Client: The target is a single-stranded DNA-binding protein from Chitinophagia, possibly just one domain: MKAIKNRVQLMGHLGADPDIKIFDATKKLANFKLAVNDRYKNAKGEWLDETQWFNVVAWSKLAVYAEKYLGKGTEVAIEGRLINKSYTDKNAVKRISTDVIVSEILILSKKKEVV

My starting design is a 94-residue minibinder: GSEEKLKRMIDKVKEIAKKIYEKIAKELGVDVKLYELNWHLEREGDVAYLYLYLDHEGEIIPLAAFEFDAKEDDEEKAEKGLKEFEKALKKALQ

Folding the sequences together gives this model.
């Protein structure tokens, strides 16, 4: 029963084409930034946009899928889990980054459709 | 069973890889905090996929990938993959 302990669902647009890291022909990783936009009305009645950026990592078959079908501006819905990674930067400062490890990707629209 | 066999192989490879990493990092004078050895594991039934990589300031440097099958003798695949791991590691840390 994994569904409730660590599960995230996001919907948004890719900021750029996925970055691909290759271990071998079928064993790959794809990394992309997902822009999740939220529009709300403030107390003054003004509409405001707020964008949150999430780092998304796809492994294996999903990486191959992302390489083939995802690009800058593609709108997707994803499901995955959060992973916090710590690392030490060159100034000896401990940093934490949060990644979404994707388990499902659904393309909602292609922004690159042109005439 | 299959799950225990795969876990044993995975743990063995991770332990050996860690020892190789520590030896090479020490020999080359590399700060292990800047080039951390890490792994990612995926399972599909009786098959496990193990990825070994370095994390350098948040960037992934791929080193080796392994495919283990509980229905097979994976020793030769593990040995070949560890040799590839060592080669990639030396290249990445030089």
């Amino acid at each position: 029963m994994k569904a409730i302990k660590n599960r995230v669902q996001l919907m948004g647009h890719l900021g750029a084409d996925p970055d691909i890291k290759i271990f071998d022909a079928t064993k790959k990783l794809a990394n992309f930034k997902l822009a999740v936009n939220d529009r709300y009305k403030n107390a003054k009645g003004e509409w405001l946009d707020e964008t949150q950026w999430f780092n998304v990592v796809a492994w294996s078959k999903l990486a191959v899928y992302a390489e083939k079908y995802l690009g800058k501006g593609t709108e997707v819905a994803i499901e995955g889990r959060l992973i916090n990674k710590s690392y030490t930067d060159k100034n000896a400062v401990k940093r934490i980054s949060t990644d979404v490890i994707v388990s499902e990707i659904l393309i909602l629209s292609k922004k690159k459709e042109v005439v | 069973g299959s799950e225990e066999k795969l876990k044993r192989m995975i743990d063995k490879v991770k332990e050996i890889a860690k020892k190789i990493y520590e030896k090479i990092a020490k020999e080359l004078g590399v700060d292990v905090k800047l080039y951390e050895l890490n792994w990612h594991l995926e399972r599909e039934g009786d098959v496990a996929y193990l990825y070994l990589y370095l994390d350098h300031e948040g960037e992934i440097i791929p080193l080796a990938a392994f495919e283990f099958d509980a229905k097979e003798d994976d020793e030769e695949k593990a040995e070949k993959g560890l040799k590839e791991f060592e080669k990639a590691l030396k290249k990445a840390l030089q």

Where do they meet?

Consultant: The binder's three strands and nearby loops face a mostly strand-built target surface, including aromatic F23, W59 and Y87 and basic K27, K61 and K85. Every structure and binding verdict here comes from computation, with nothing measured.

Client: Can I order L34→Q/D55→I without losing binding? Binder L34 grazes target T88 and D89, and D55 forms a salt bridge with target K85.

Consultant: Yes, predicted binding holds steady. Q34 also brushes target K90, while I55 lies against target K85 and Y87. Nonpolar contact may compensate for the lost bridge. We keep the starting design.

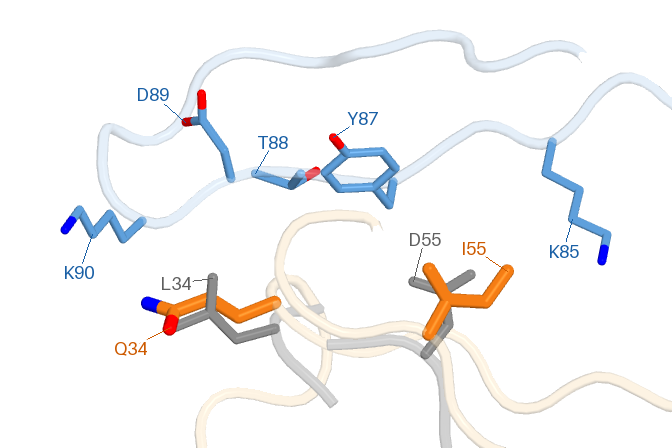
L34→Q/D55→I near target K85 and Y87 to K90, with old side chains gray, new ones orange and target residues blue. Here and below, any dashes link polar atoms that lie close in one sampled model; the text counts only contacts that most of the models share.

Client: Is K33→E/E36→P a gain or a loss? These loop residues skim target T88 and S86, respectively.

Consultant: Neither, as modelled. E33 still skims target T88 and P36 brushes target Y87, contacts probably too light to matter. We pass on it.

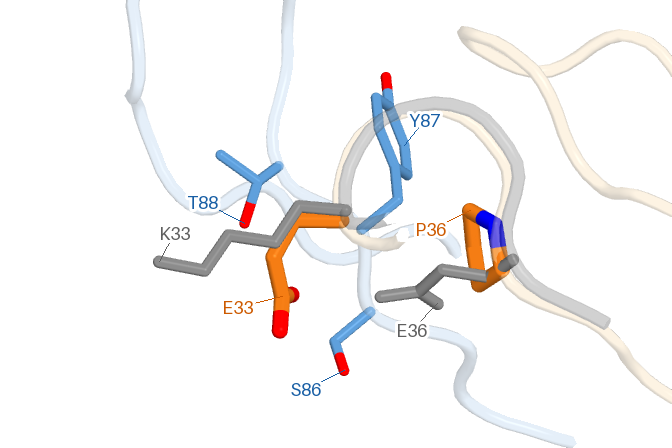
K33→E/E36→P beside target S86, Y87 and T88.

Client: Characterise K5→R/K33→E/D55→I. Helical K5 has no lasting target contact, K33 grazes target T88, and D55 pairs with target K85.

Consultant: Neutral in the prediction, so we leave it. R5 stays clear, E33 makes a backbone hydrogen bond to target T88, and I55 again meets target K85 and Y87, apparently an even trade.

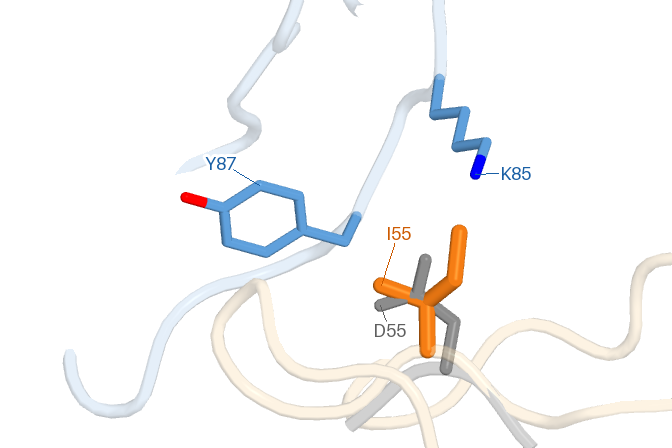
D55→I beside target K85 and Y87.

Client: Is Y51→P/A65→L safe to order? Both strand residues touch target F23 and K27, and Y51 also meets target W59 and hydrogen-bonds to target S60.

Consultant: No, predicted binding drops sharply, and no reliable complex emerges. Proline removes the ring and can disrupt a strand, while leucine may crowd alanine's space. Either could be responsible.

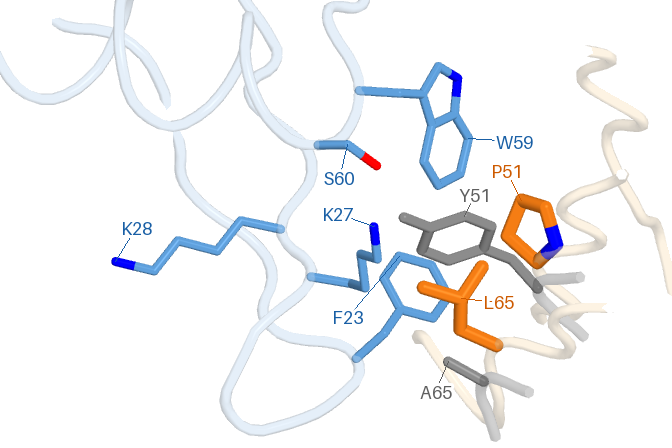
Y51→P/A65→L with target F23, K27, W59 and S60.

Client: Would E42→K/L63→Y help or hurt? E42 hydrogen-bonds to target S60, and L63 grazes target F23.

Consultant: A large predicted loss, with the binder's placement uncertain. Lysine cannot accept that hydrogen bond and may repel nearby target lysines, but the bulkier tyrosine could also be at fault.

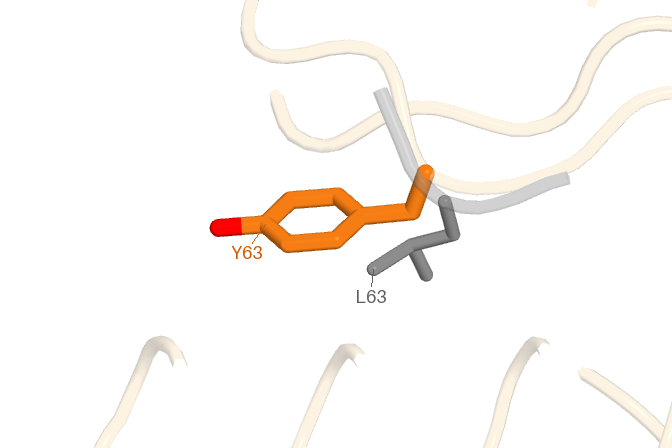
L63→Y, with no target residue close enough to draw.

Client: What is the effect of K5→R/D55→I/E84→K? Only D55 has a persistent contact, its bridge to target K85.

Consultant: Favourable: predicted binding improves, and this becomes the working design. I55 rests against target K85 and Y87, R5 stays clear, and K84 brushes target D24. That charge match may help, since earlier I55 candidates were neutral, but no substitution is isolated.

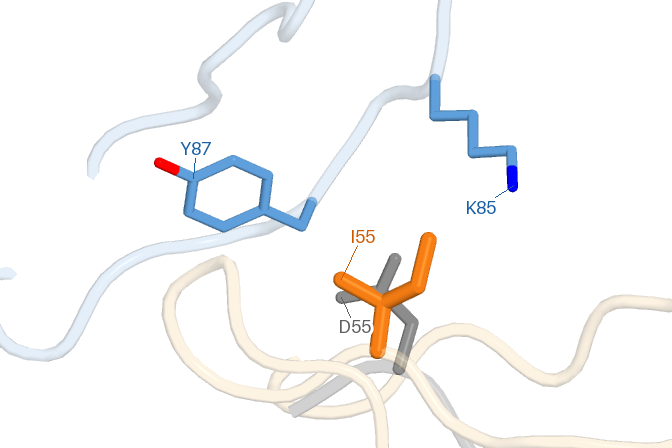
D55→I with target K85 and Y87.

Client: Can I order D31→S/E36→P without losing binding? Both are in loops, with D31 off the interface and E36 skimming target S86.

Consultant: Yes, binding is expected to improve, and both join the working design. S31 stays clear, while P36 settles against target Y87. Proline suits an aromatic face and may stiffen the loop, though it brought no gain alongside K33→E, so S31 or the earlier substitutions may contribute.

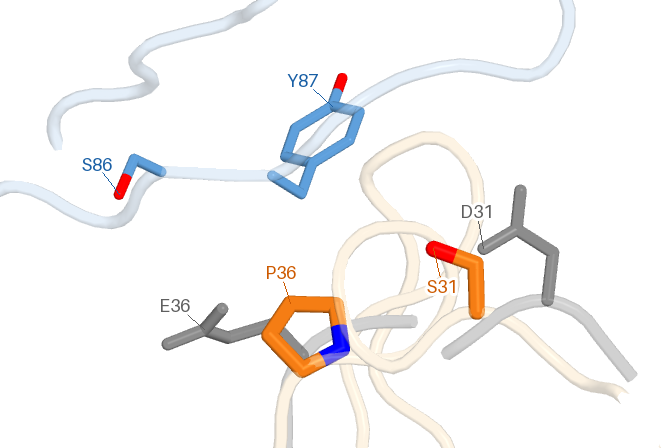
D31→S/E36→P, with target S86 and Y87 drawn.

Client: Is L34→F/Y49→W/F66→M a gain or a loss? L34 now leans on target T88 and D89, Y49 on target K27, and F66 has no stable target contact.

Consultant: Neither, by prediction, so we skip it. The larger rings keep the same partners and M66 stays clear. Binder K33 gains packing with target T88, perhaps offsetting binder E67's lost bridge to target K27.

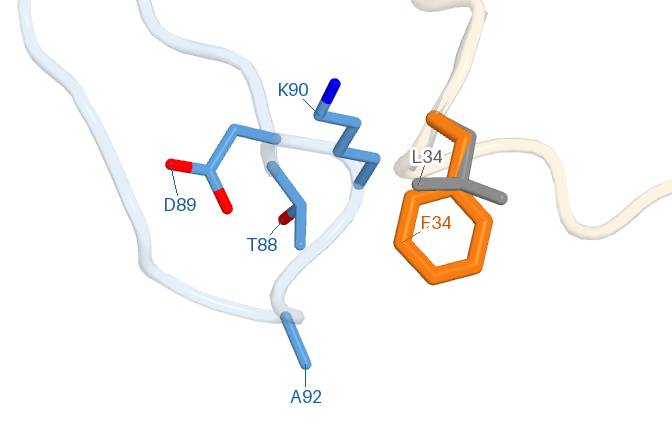
L34→F near target T88, D89 and K90.

Client: Characterise E57→K/G58→V. In this loop, E57 touches target D89 and K90 and hydrogen-bonds to the latter's backbone, while G58's backbone bonds to target Y87.

Consultant: Unfavourable: modelled binding suffers. K57 shifts to target Y87, V58 only grazes target K85 and Y87, and both hydrogen bonds go, although binder E59 gains a bridge to target K21. The turn may need glycine's flexibility, glutamate's charge, or both.

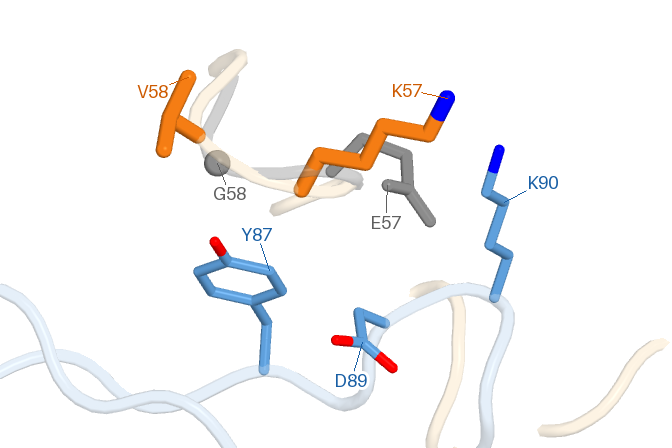
E57→K/G58→V beside target Y87, D89 and K90.

Client: Could I safely order Y51→E/Y53→W? Both tyrosines contact target F23 and W59, with Y51 also touching target K27. They hydrogen-bond to target S60 and K85, respectively.

Consultant: No, predicted binding falls steeply, leaving no trustworthy arrangement. A charge among aromatic rings is probably costly, and tryptophan may be too large.

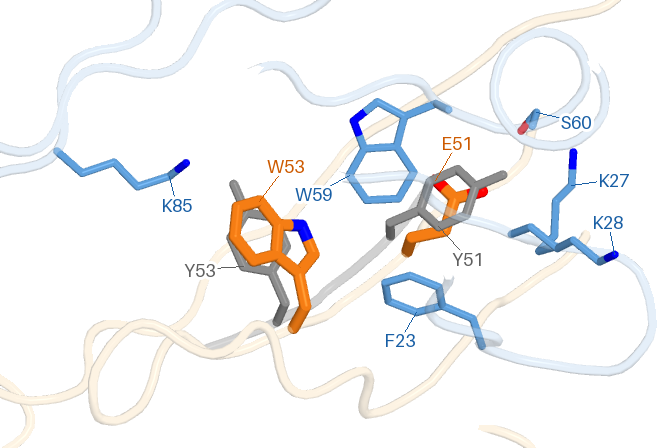
Y51→E/Y53→W with target F23, K27, W59, S60 and K85.

Client: Would K33→R/I60→L/E67→F gain or lose? K33 now shares a backbone hydrogen bond with target T88, I60 touches target L29, and E67 bridges to target K27.

Consultant: A predicted loss. R33 keeps its bond, L60 additionally reaches target K21 and W59, and binder E59 bridges to target K21. However, F67 loses the K27 bridge and binder A65 leaves target F23. A similar bridge loss was tolerated earlier, so disturbed packing may contribute.

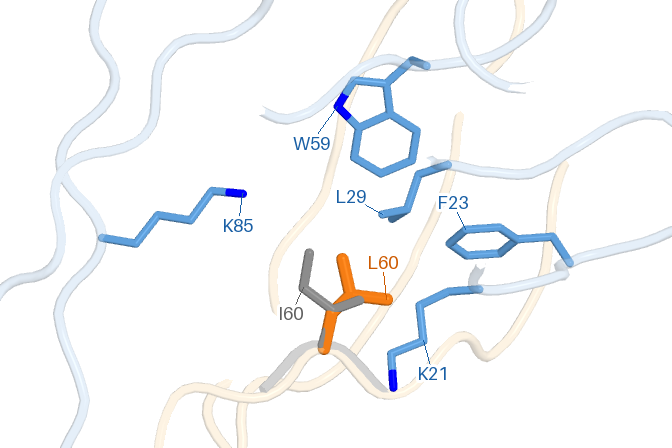
I60→L among target K21, F23, L29 and W59.

Client: How would you rate K33→R/L52→I? K33 has that backbone bond to target T88, and L52 grazes target F23.

Consultant: Unfavourable in the model. I52 still grazes target F23 and binder E59 bridges to target K21, but R33 loses contact. Arginine kept that bond in the previous candidate, so the cause is unclear.

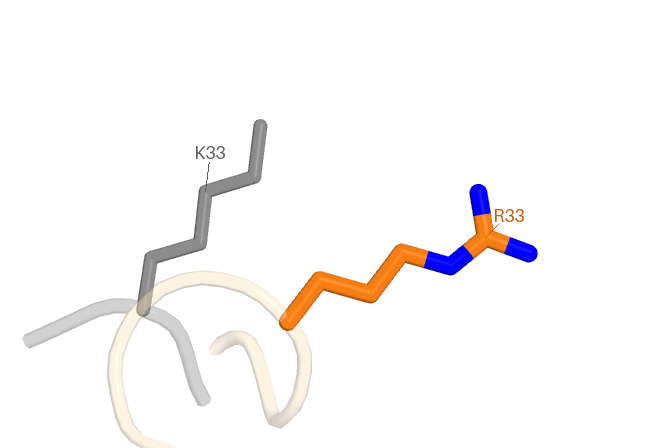
K33→R, with the old binder laid onto the new pose and no target residue close enough to draw.

Client: Can I order E57→G/P62→Q/E67→Q without losing binding? E57 holds target D89 and K90, P62 nestles against target K21, I22 and F23, and E67 pairs with target K27.

Consultant: No, expect a large drop, with no dependable binding geometry. Polar anchors and a compact nonpolar contact change together, so the blame cannot be divided.

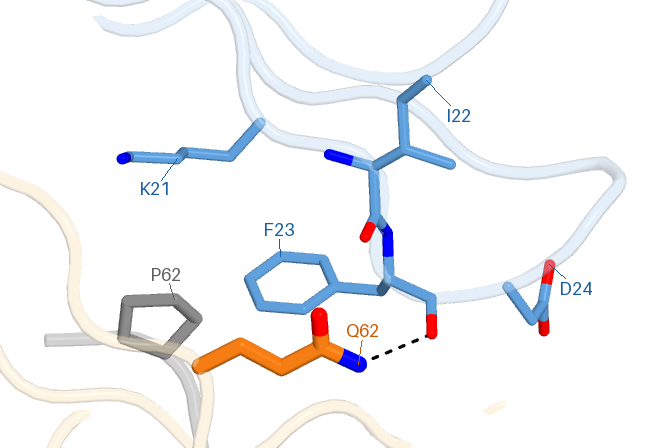
P62→Q near target K21, I22 and F23.

Client: Is H40→I/I55→E a gain or a loss? H40 lies against target W59, and I55 against target K85 and Y87.

Consultant: A large predicted loss. I40 still touches target W59. E55 bridges to target K85 but leaves Y87 and approaches target D99, probably meeting repulsion. Binder E57 loses its hydrogen bond and its contact with target D89. New bridges from binder E42 and E59 to target R81 and K21 apparently cannot compensate.

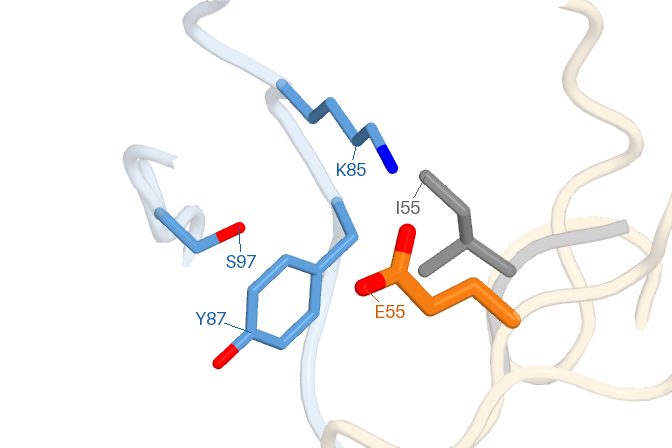
I55→E beside target K85, Y87 and S97.

Client: Characterise K33→L/Y53→F. K33 bonds through its backbone to target T88, and Y53 touches target F23 and W59 and hydrogen-bonds to target K85.

Consultant: Neutral: computed binding is about the same, so the working design stands. L33 keeps the backbone bond, and F53 touches target F23, W59 and K85. The ring seems to matter more than the hydroxyl.

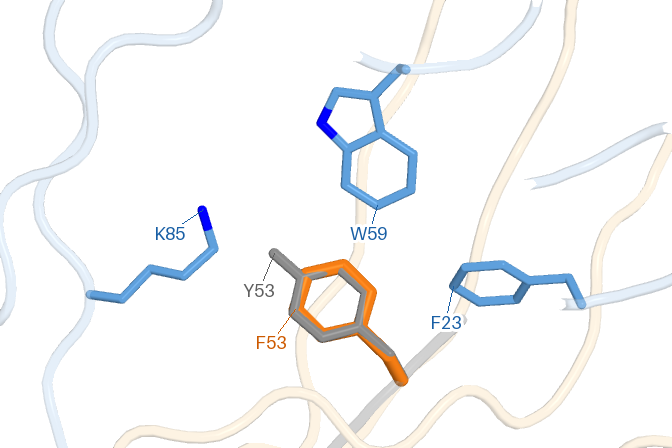
Y53→F with target F23, W59 and K85.

Client: Is L34→I/I55→E safe to order? L34 contacts target T88 and D89, and I55 contacts target K85 and Y87.

Consultant: No, predicted binding drops. I34 keeps only target T88. E55 bridges to target K85, and binder E59 to target K21, but E55 again abandons target Y87 and nears target D99. The original aspartate was tolerated, so glutamate's longer reach may be the problem.

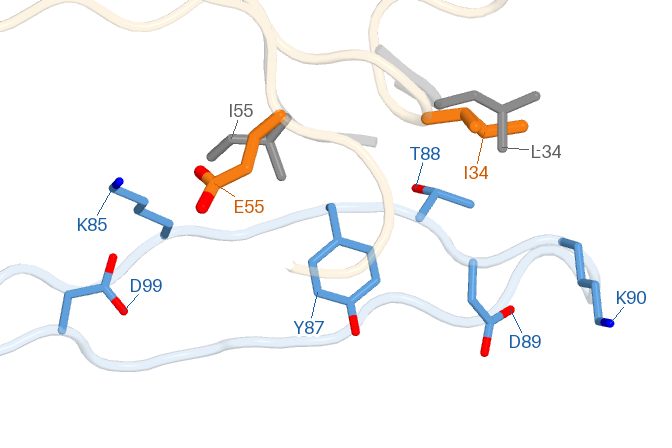
L34→I/I55→E with target K85, Y87, T88, D89 and D99.

Client: Which design comes out best?

Consultant: The one carrying K5→R/D31→S/E36→P/D55→I/E84→K, with a confidently modelled interface and better predicted binding than the start: GSEERLKRMIDKVKEIAKKIYEKIAKELGVSVKLYPLNWHLEREGDVAYLYLYLIHEGEIIPLAAFEFDAKEDDEEKAEKGLKKFEKALKKALQ

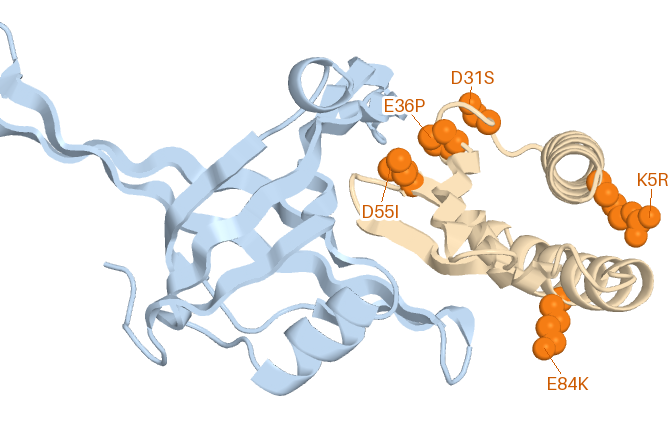
The whole final complex, with the target pale blue, the binder pale orange and side chains that differ from the start as orange spheres.

Client: So what does this target want?

Consultant: The predictions favour binder aromatics against target F23 and W59: tyrosine at 51, and tyrosine or phenylalanine at 53, flanked by H40, compact P62 and small A65. Target Y87 suits nonpolar P36 and I55, with the binder's E57 and G58 hydrogen-bonding alongside. Binder E42, E44 and E67 complement target S60, K61 and K27. Binder positions 34 and 49 tolerate larger rings.

Avoid proline or charge at binder position 51, glutamate at 55, reworking the turn at 57 and 58, and arginine at 33, remembering that each was tried only in combination. Extra salt bridges are no guarantee: the one from binder E59 to target K21 keeps appearing in candidates predicted to bind worse.